Q: The target is a universal stress protein, with this sequence: MYRRILVATDGSKLSDRAVEHALALADLTGAEVVALRVVPRYPVTYYEGGIALSAEEVRAVEKQWEAEARATVNAVKAAGQRRQVKVKPITVKSDLVAEAIIAAAKRHHCDLIVMASHGRRGLKRLLLGSETQQVLTHAHTPVLVLR
The starting design is a 63-residue minibinder: SINGLPVRYRIREPDDGSGIYEIYETPYKGYTLIFSKEESQDEELFRELMRESVRIFIEEVDR

The predicted pose of the binder on its target:
């Protein structure tokens, strides 16, 4: 059966359901969990009127984003402890969310990826987010998506 | 069907030659569970995963 499950979370309610599902699977199978949150880089497109943050200001913003991401994955570890599931919390800084998820699964030897995807409203059917579609298309590891 | 739920099945073959992927979708009470696996992967192990995941999914949605 599966031995290590990667769950990608962004702290949203739907991703919390993905986390609970991953923890339930891990509890049932004896697997460990790697909890991942991908942290964005400071984007150039947020410059306004030619005013740019200093390198120090950019580093401070990115450090804050990292701290928030760390808190999110540590909460997953705490939830895992209540279920007696070992959770390794990790964060990865990247603008390429799907690639970061796939790379993390490979680096940590995960044999299942669990993630959530919000559908788009206003269409006659829901569509998967672009990052989720990329993971489903390119991962060599089985992928489970909740939407 | 998996655990009595309808399952949609489709094949995806990415243009970059990365492989052939099987997609299984099972909806329940407004939520959808989607599985993807590469066609060459162990079918029996994956089917067992799907059965257990669908069972957990139903319980989570009904909670």
């Amino acid at each position: 059966m599966y031995r290590r499950i990667l769950v990608a979370t962004d702290g949203s309610k739907l991703s919390d359901r993905a986390v609970e599902h991953a923890l339930a699977l891990a509890d049932l199978t004896g697997a460990e969990v790697v909890a991942l949150r991908v942290v964005p880089r400071y984007p150039v497109t947020y410059y306004e009127g030619g005013i740019a943050l200093s390198a120090e200001e950019v580093r401070a913003v990115e450090k804050q984003w990292e701290a928030e991401a760390r808190a999110t994955v540590n909460a997953v570890k705490a939830a895992g402890q209540r279920r007696q599931v070992k959770v390794k919390p990790i964060t990865v800084k990247s603008d390429l969310v799907a690639e970061a998820i796939i790379a993390a699964a490979k680096r940590h030897h995960c044999d299942l990826i669990v993630m959530a995807s919000h559908g788009r409203r206003g269409l006659k059917r829901l569509l998967l987010g672009s990052e989720t579609q990329q993971v489903l298309t390119h991962a060599h590891t089985p992928v489970l998506v909740l939407r | 069907s998996i655990n009595g739920l309808p399952v949609r099945y489709r094949i995806r073959e990415p243009d970059d030659g990365s492989g052939i992927y099987e997609i299984y979708e099972t909806p329940y009470k407004g939520y959808t569970l989607i599985f993807s696996k590469e066609e060459s992967q162990d079918e029996e192990l994956f089917r067992e995963l799907m059965r257990e995941s669908v069972r957990i999914f139903i319980e989570e949605v009904d909670r």
Where do they meet?

A: The binder's third strand pairs with the target's last strand, making backbone hydrogen bonds to target V143, V145 and R147. Its helix covers target H21, A24, L25 and L28 and reaches the target's N-terminus. Every structure and binding outcome here is a computational prediction, not a measurement.

Q: What do the binder mutations S18N and S36M do?

A: The variant ranks about the same, so the start remains the working design. M36 keeps the strand pairing but trades a hydrogen bond to target L136 for packing against target L136 and V143. In a loop, N18 loses serine's faint contacts.

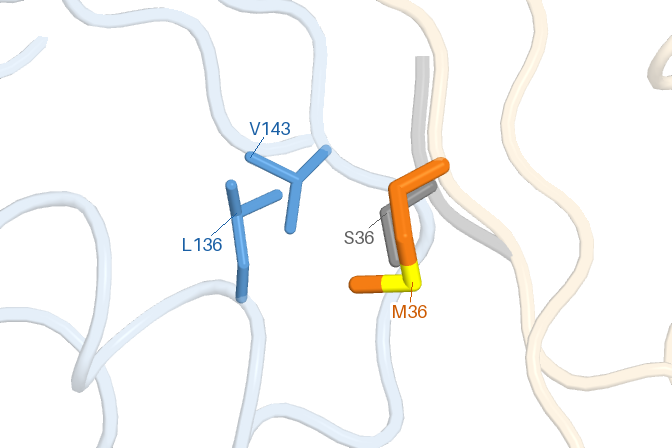
S36M beside target L136 and V143, with the old side chain gray, the new one orange and target residues blue. In every panel, a dashed line is a polar contact in that particular model; the text follows the consensus of the predictions, so the two can differ.

Q: What about S36A, E38L, Q41N and E60R?

A: They are predicted to weaken binding and are dropped. The original residues hydrogen-bond to target L136, H140 or H21. Losing those bonds may matter, but the variant has no reliable placement to show it.

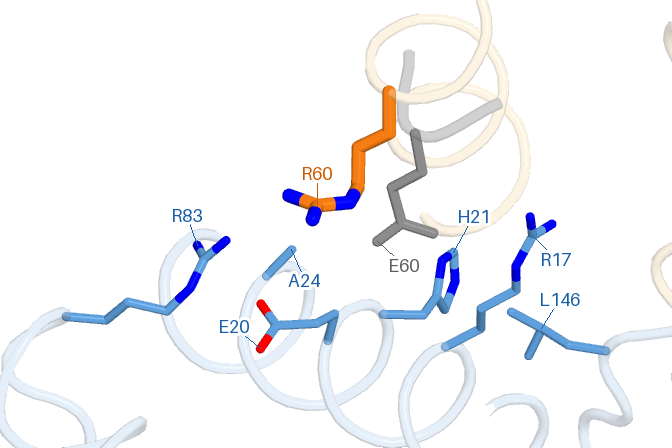
E60R near target R17, E20 and H21.

Q: And E38L with E60Q?

A: This pair ranks better and becomes the working design. On the third strand, L38 rests against target H140 instead of hydrogen-bonding to it. On the helix, Q60 still bonds to target H21, while its backbone partner switches to target R17. Either mutation could be responsible.

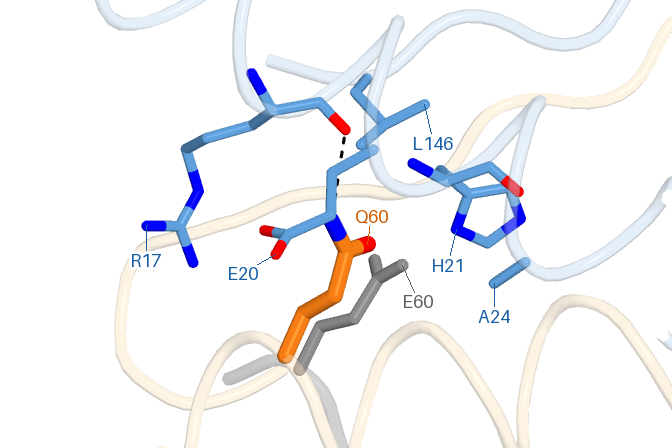
E60Q near target R17 and H21.

Q: How do G30W, S36M and V61E fare?

A: They rank far worse and are discarded. No dependable complex emerges. S36M was tolerated earlier, which casts suspicion on the bulky tryptophan replacing a loop glycine, or the charge replacing a valine that grazed target R17.

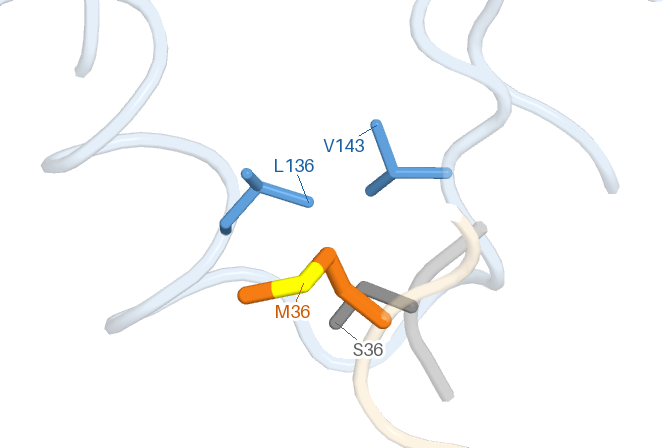
S36M with target L136 and V143.

Q: What happens with F35Y, L45F, E48Q and I56M?

A: The variant is predicted to bind more weakly and is set aside. Y35 preserves contact with target L144, but the helix loses ground: F45 leaves target M1 and Y2 for R3, Q48 no longer brushes target M1, and binder M56 and Q60 both stop packing against target H21.

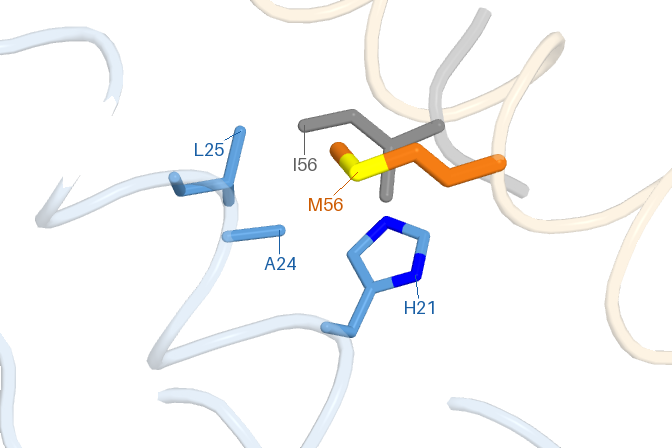
I56M beside target H21, A24 and L25.

Q: And G30Q with I34F?

A: That is computed to be strongly unfavorable, so neither stays. Binder I34 pairs with target V145 and lies against target L128 and R147. A phenyl ring may not fit there, though the variant's placement is uncertain and G30Q could contribute.

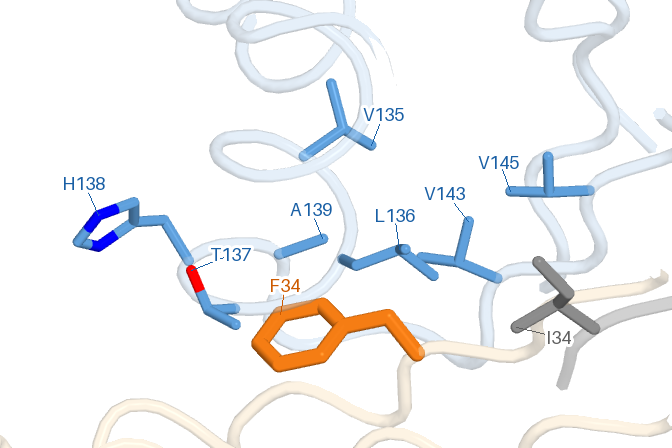
I34F overlaid on the working design's pose, near target L136, V143 and V145.

Q: What does L33E do alone?

A: It ranks far worse and is rejected. Binder L33 sits against target L144 and L146, and with glutamate no trustworthy binding arrangement appears. Burying a charge against those leucines is probably costly.

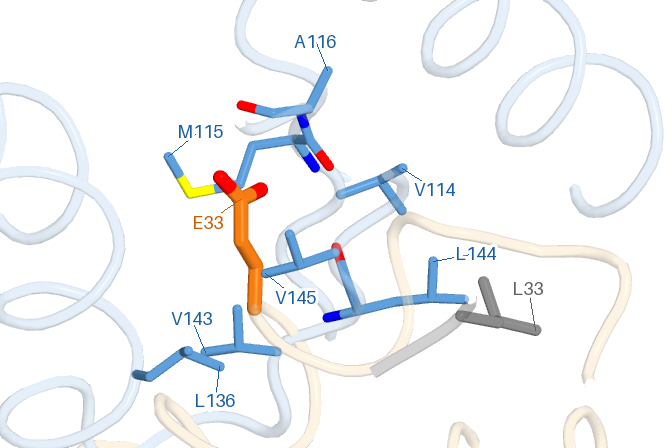
L33E overlaid on the working design's pose, near target V143, L144 and V145.

Q: How about Y21H, on the binder's second strand?

A: It is predicted to strengthen binding and is kept. Tyrosine packed against target T137 and H138 and hydrogen-bonded to the backbone at T137 and A139. Histidine gives up that packing and bonds to the target backbone at L136 and T137. The smaller polar ring may suit this spot, though the contacts alone show no clear advantage.

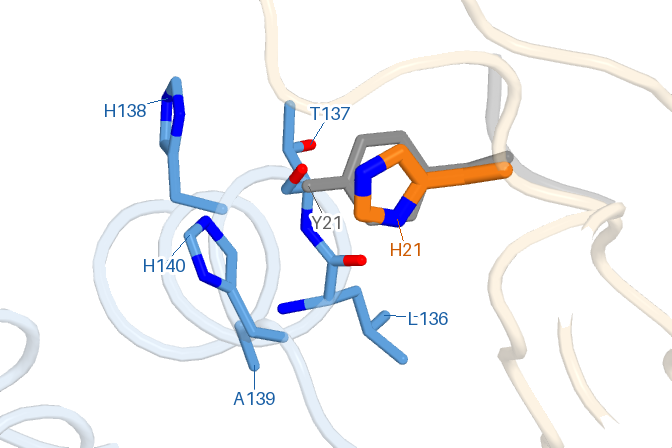
Y21H beside target residues L136 through H140.

Q: And R12V with S40E?

A: The pair is computed to be favorable and joins the working design. On the first strand, V12 keeps arginine's packing against target T137 without its hydrogen bond, while E40, in a loop, makes no lasting contact. Binder S18 gains a bond to the backbone of target T137, and binder S36 now packs against target L136, so the benefit may be indirect.

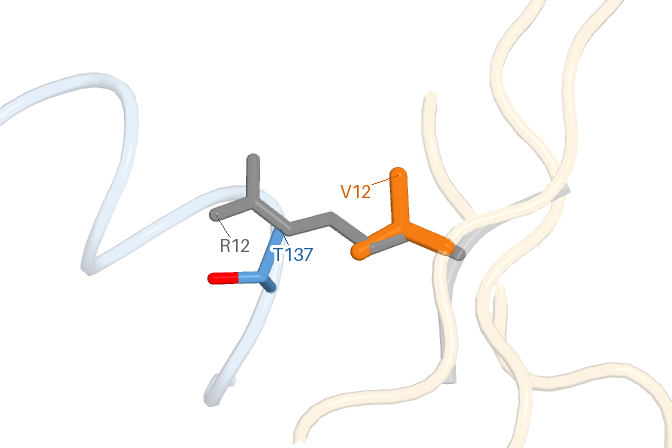
R12V beside target T137.

Q: What comes of L45E and Q60L?

A: Predicted binding is much weaker, and both are dropped. Binder L45 packed against target M1 and Y2, whereas glutamate only grazes Y2. L60 lies against target E20 and H21 but cannot make glutamine's side-chain hydrogen bonds. Both ends of the helix plausibly suffer.

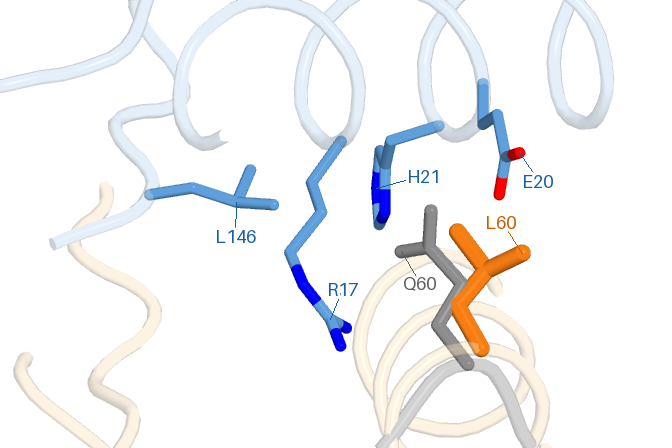
Q60L near target R17, E20 and H21.

Q: What if H21Y and Q60E restore two starting residues?

A: The ranking is essentially unchanged, so the working design stands. Y21 recovers its contacts with target H138 and A139, while E60 bonds to target H21 but not R17. In this combination, the older residues appear to serve about equally well.

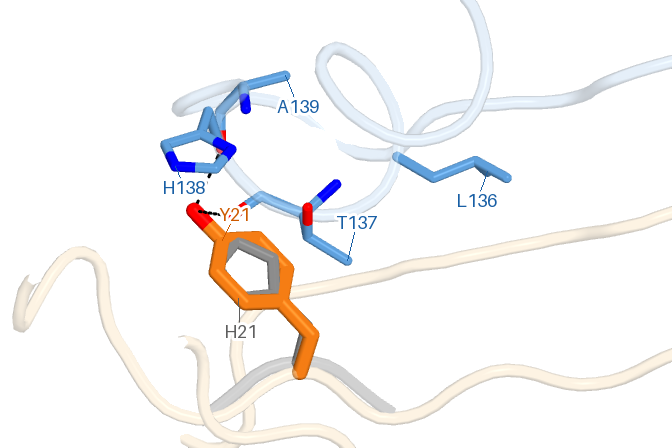
H21Y beside target T137, H138 and A139.

Q: And L33Q, E48N and F57A?

A: This variant ranks far worse and goes no further. Q33 still touches target L144 and L146 and adds a hydrogen bond to target H21, yet, as with L33E, polarity may be unwelcome there. N48 also loses target M1, while A57, like phenylalanine, only skims target H21.

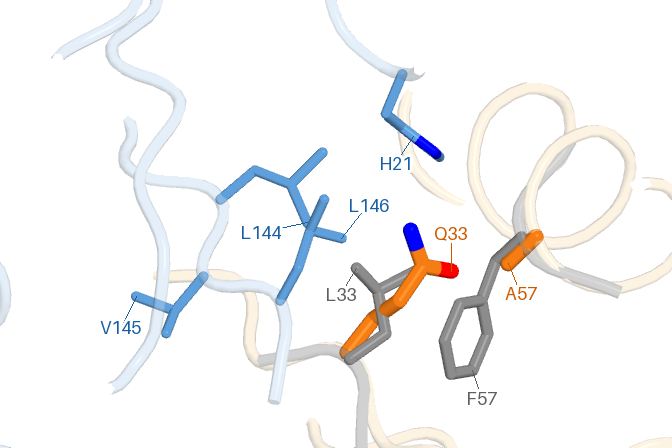
L33Q and F57A near target H21, L144 and L146.

Q: How do L45R and S53V do, on the helix?

A: They are computed to be unfavorable and are left out. V53 fits more closely than serine against target H21, L25 and L144, but R45 loses most of leucine's contact with target M1 and Y2. Charge at binder position 45 is again a suspect.

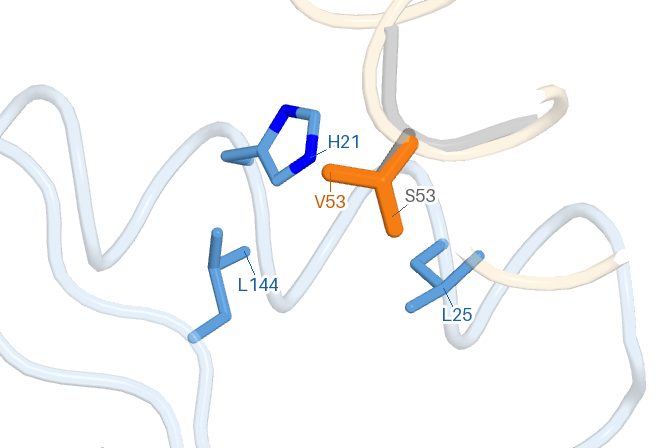
S53V beside target H21, L25 and L144.

Q: What about G30E and F57L?

A: The variant is predicted to bind more tightly and becomes the working design. E30 just reaches target R147, perhaps adding charge attraction, and L57 lightly touches target H21 and L146. Binder Y31 gains packing against target L14 and L146, although binder L33 loses L146 and binder Q60 loses its bond to target H21.

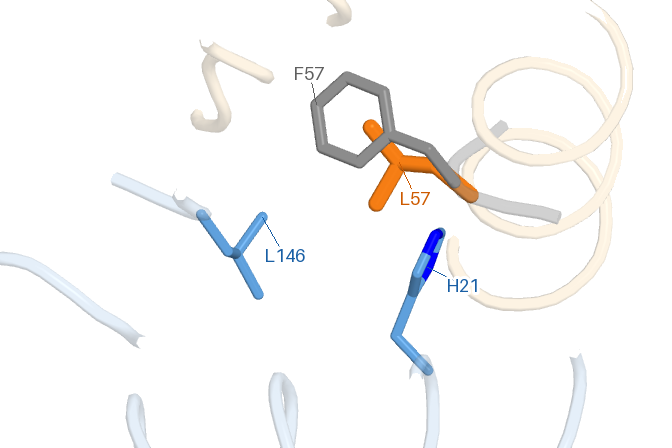
F57L near target H21 and L146.

Q: And Y31F, F46M and V54T?

A: They rank better and carry forward. Lacking the hydroxyl, F31 loses a hydrogen bond to target R17. It also leaves target L14 but stays against R17 and L146. On the helix, M46 touches target P142 less than phenylalanine did, and T54 has no stable partner. Binder S18 and H21 gain contacts with target H140 and H138, respectively, but the cause remains unclear.

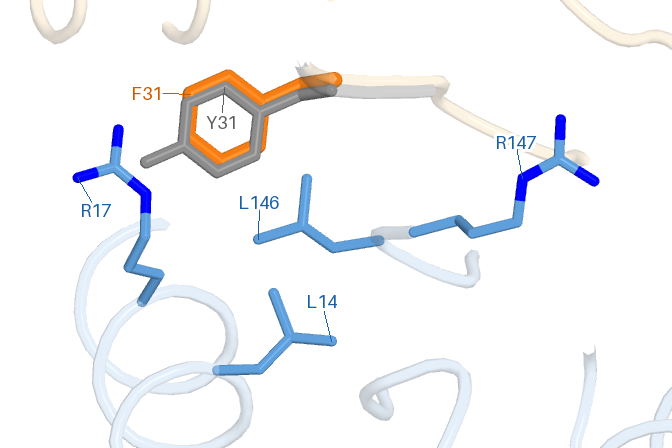
Y31F near target L14, R17 and L146.

Q: What do D15G, E52L and R55A do?

A: They are computed to be roughly neutral and are not kept. Binder positions 15 and 55 make no consistent contact either way. L52 exchanges glutamate's packing against target M1 and L28 for glancing contact with L25 and T29, while binder I56 picks up target L28, possibly compensating.

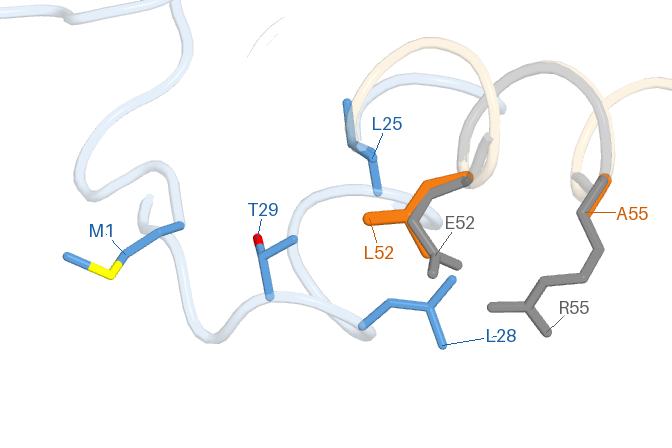
E52L and R55A with target M1, L25, L28 and T29.

Q: And Y9H, T26I, E39K and E52L?

A: Together they are predicted to strengthen binding and are adopted. Only L52 steadily touches the target, at M1, and binder I56 again gains target L28. Since E52L also appeared in a neutral variant, these contacts do not settle why this one improves.

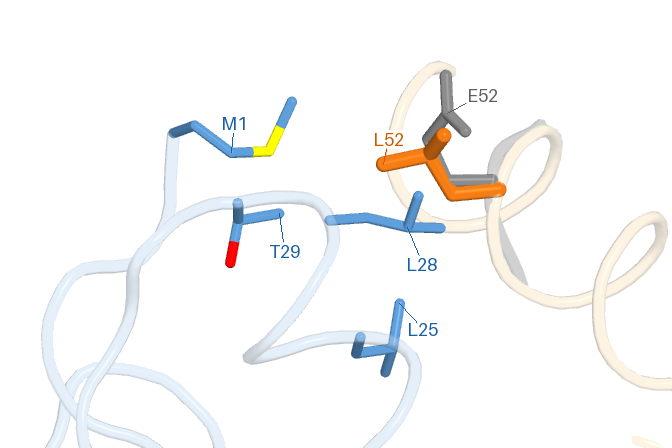
E52L near target M1 and L28.

Q: Which design ranks best overall?

A: That latest variant, which ranks far better than the start and has a confidently predicted interface: SINGLPVRHRIVEPDDGSGIHEIYEIPYKEFTLIFSKLKEQDEELMRELMRLSTRILIEQVDR

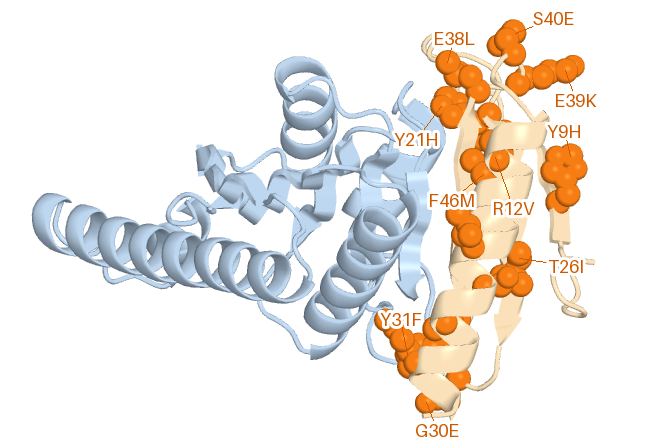
The whole final complex, with the target pale blue, the binder pale orange and side chains that differ from the start as orange spheres.

Q: So what does this target want from a binder?

A: The predictions favor a strand whose residues 32, 34 and 36 pair with target R147, V145 and V143. Hydrophobic binder residues F31, L33, I34 and F35 cover the surrounding surface, and binder L38 and Q41 meet target H140. Along the helix, they favor nonpolar binder L45 and L49 against the target's N-terminus, and binder I56 against target H21, A24, L25 and L28. Around target T137 through H140, hydrogen-bonding residues such as binder D16, S18 and H21 suit the models.

The clearest thing to avoid is negative charge at binder position 33. Glutamine there, charge at 45 and phenylalanine at 34 also accompany weaker predicted binding, though each appears only alongside other mutations.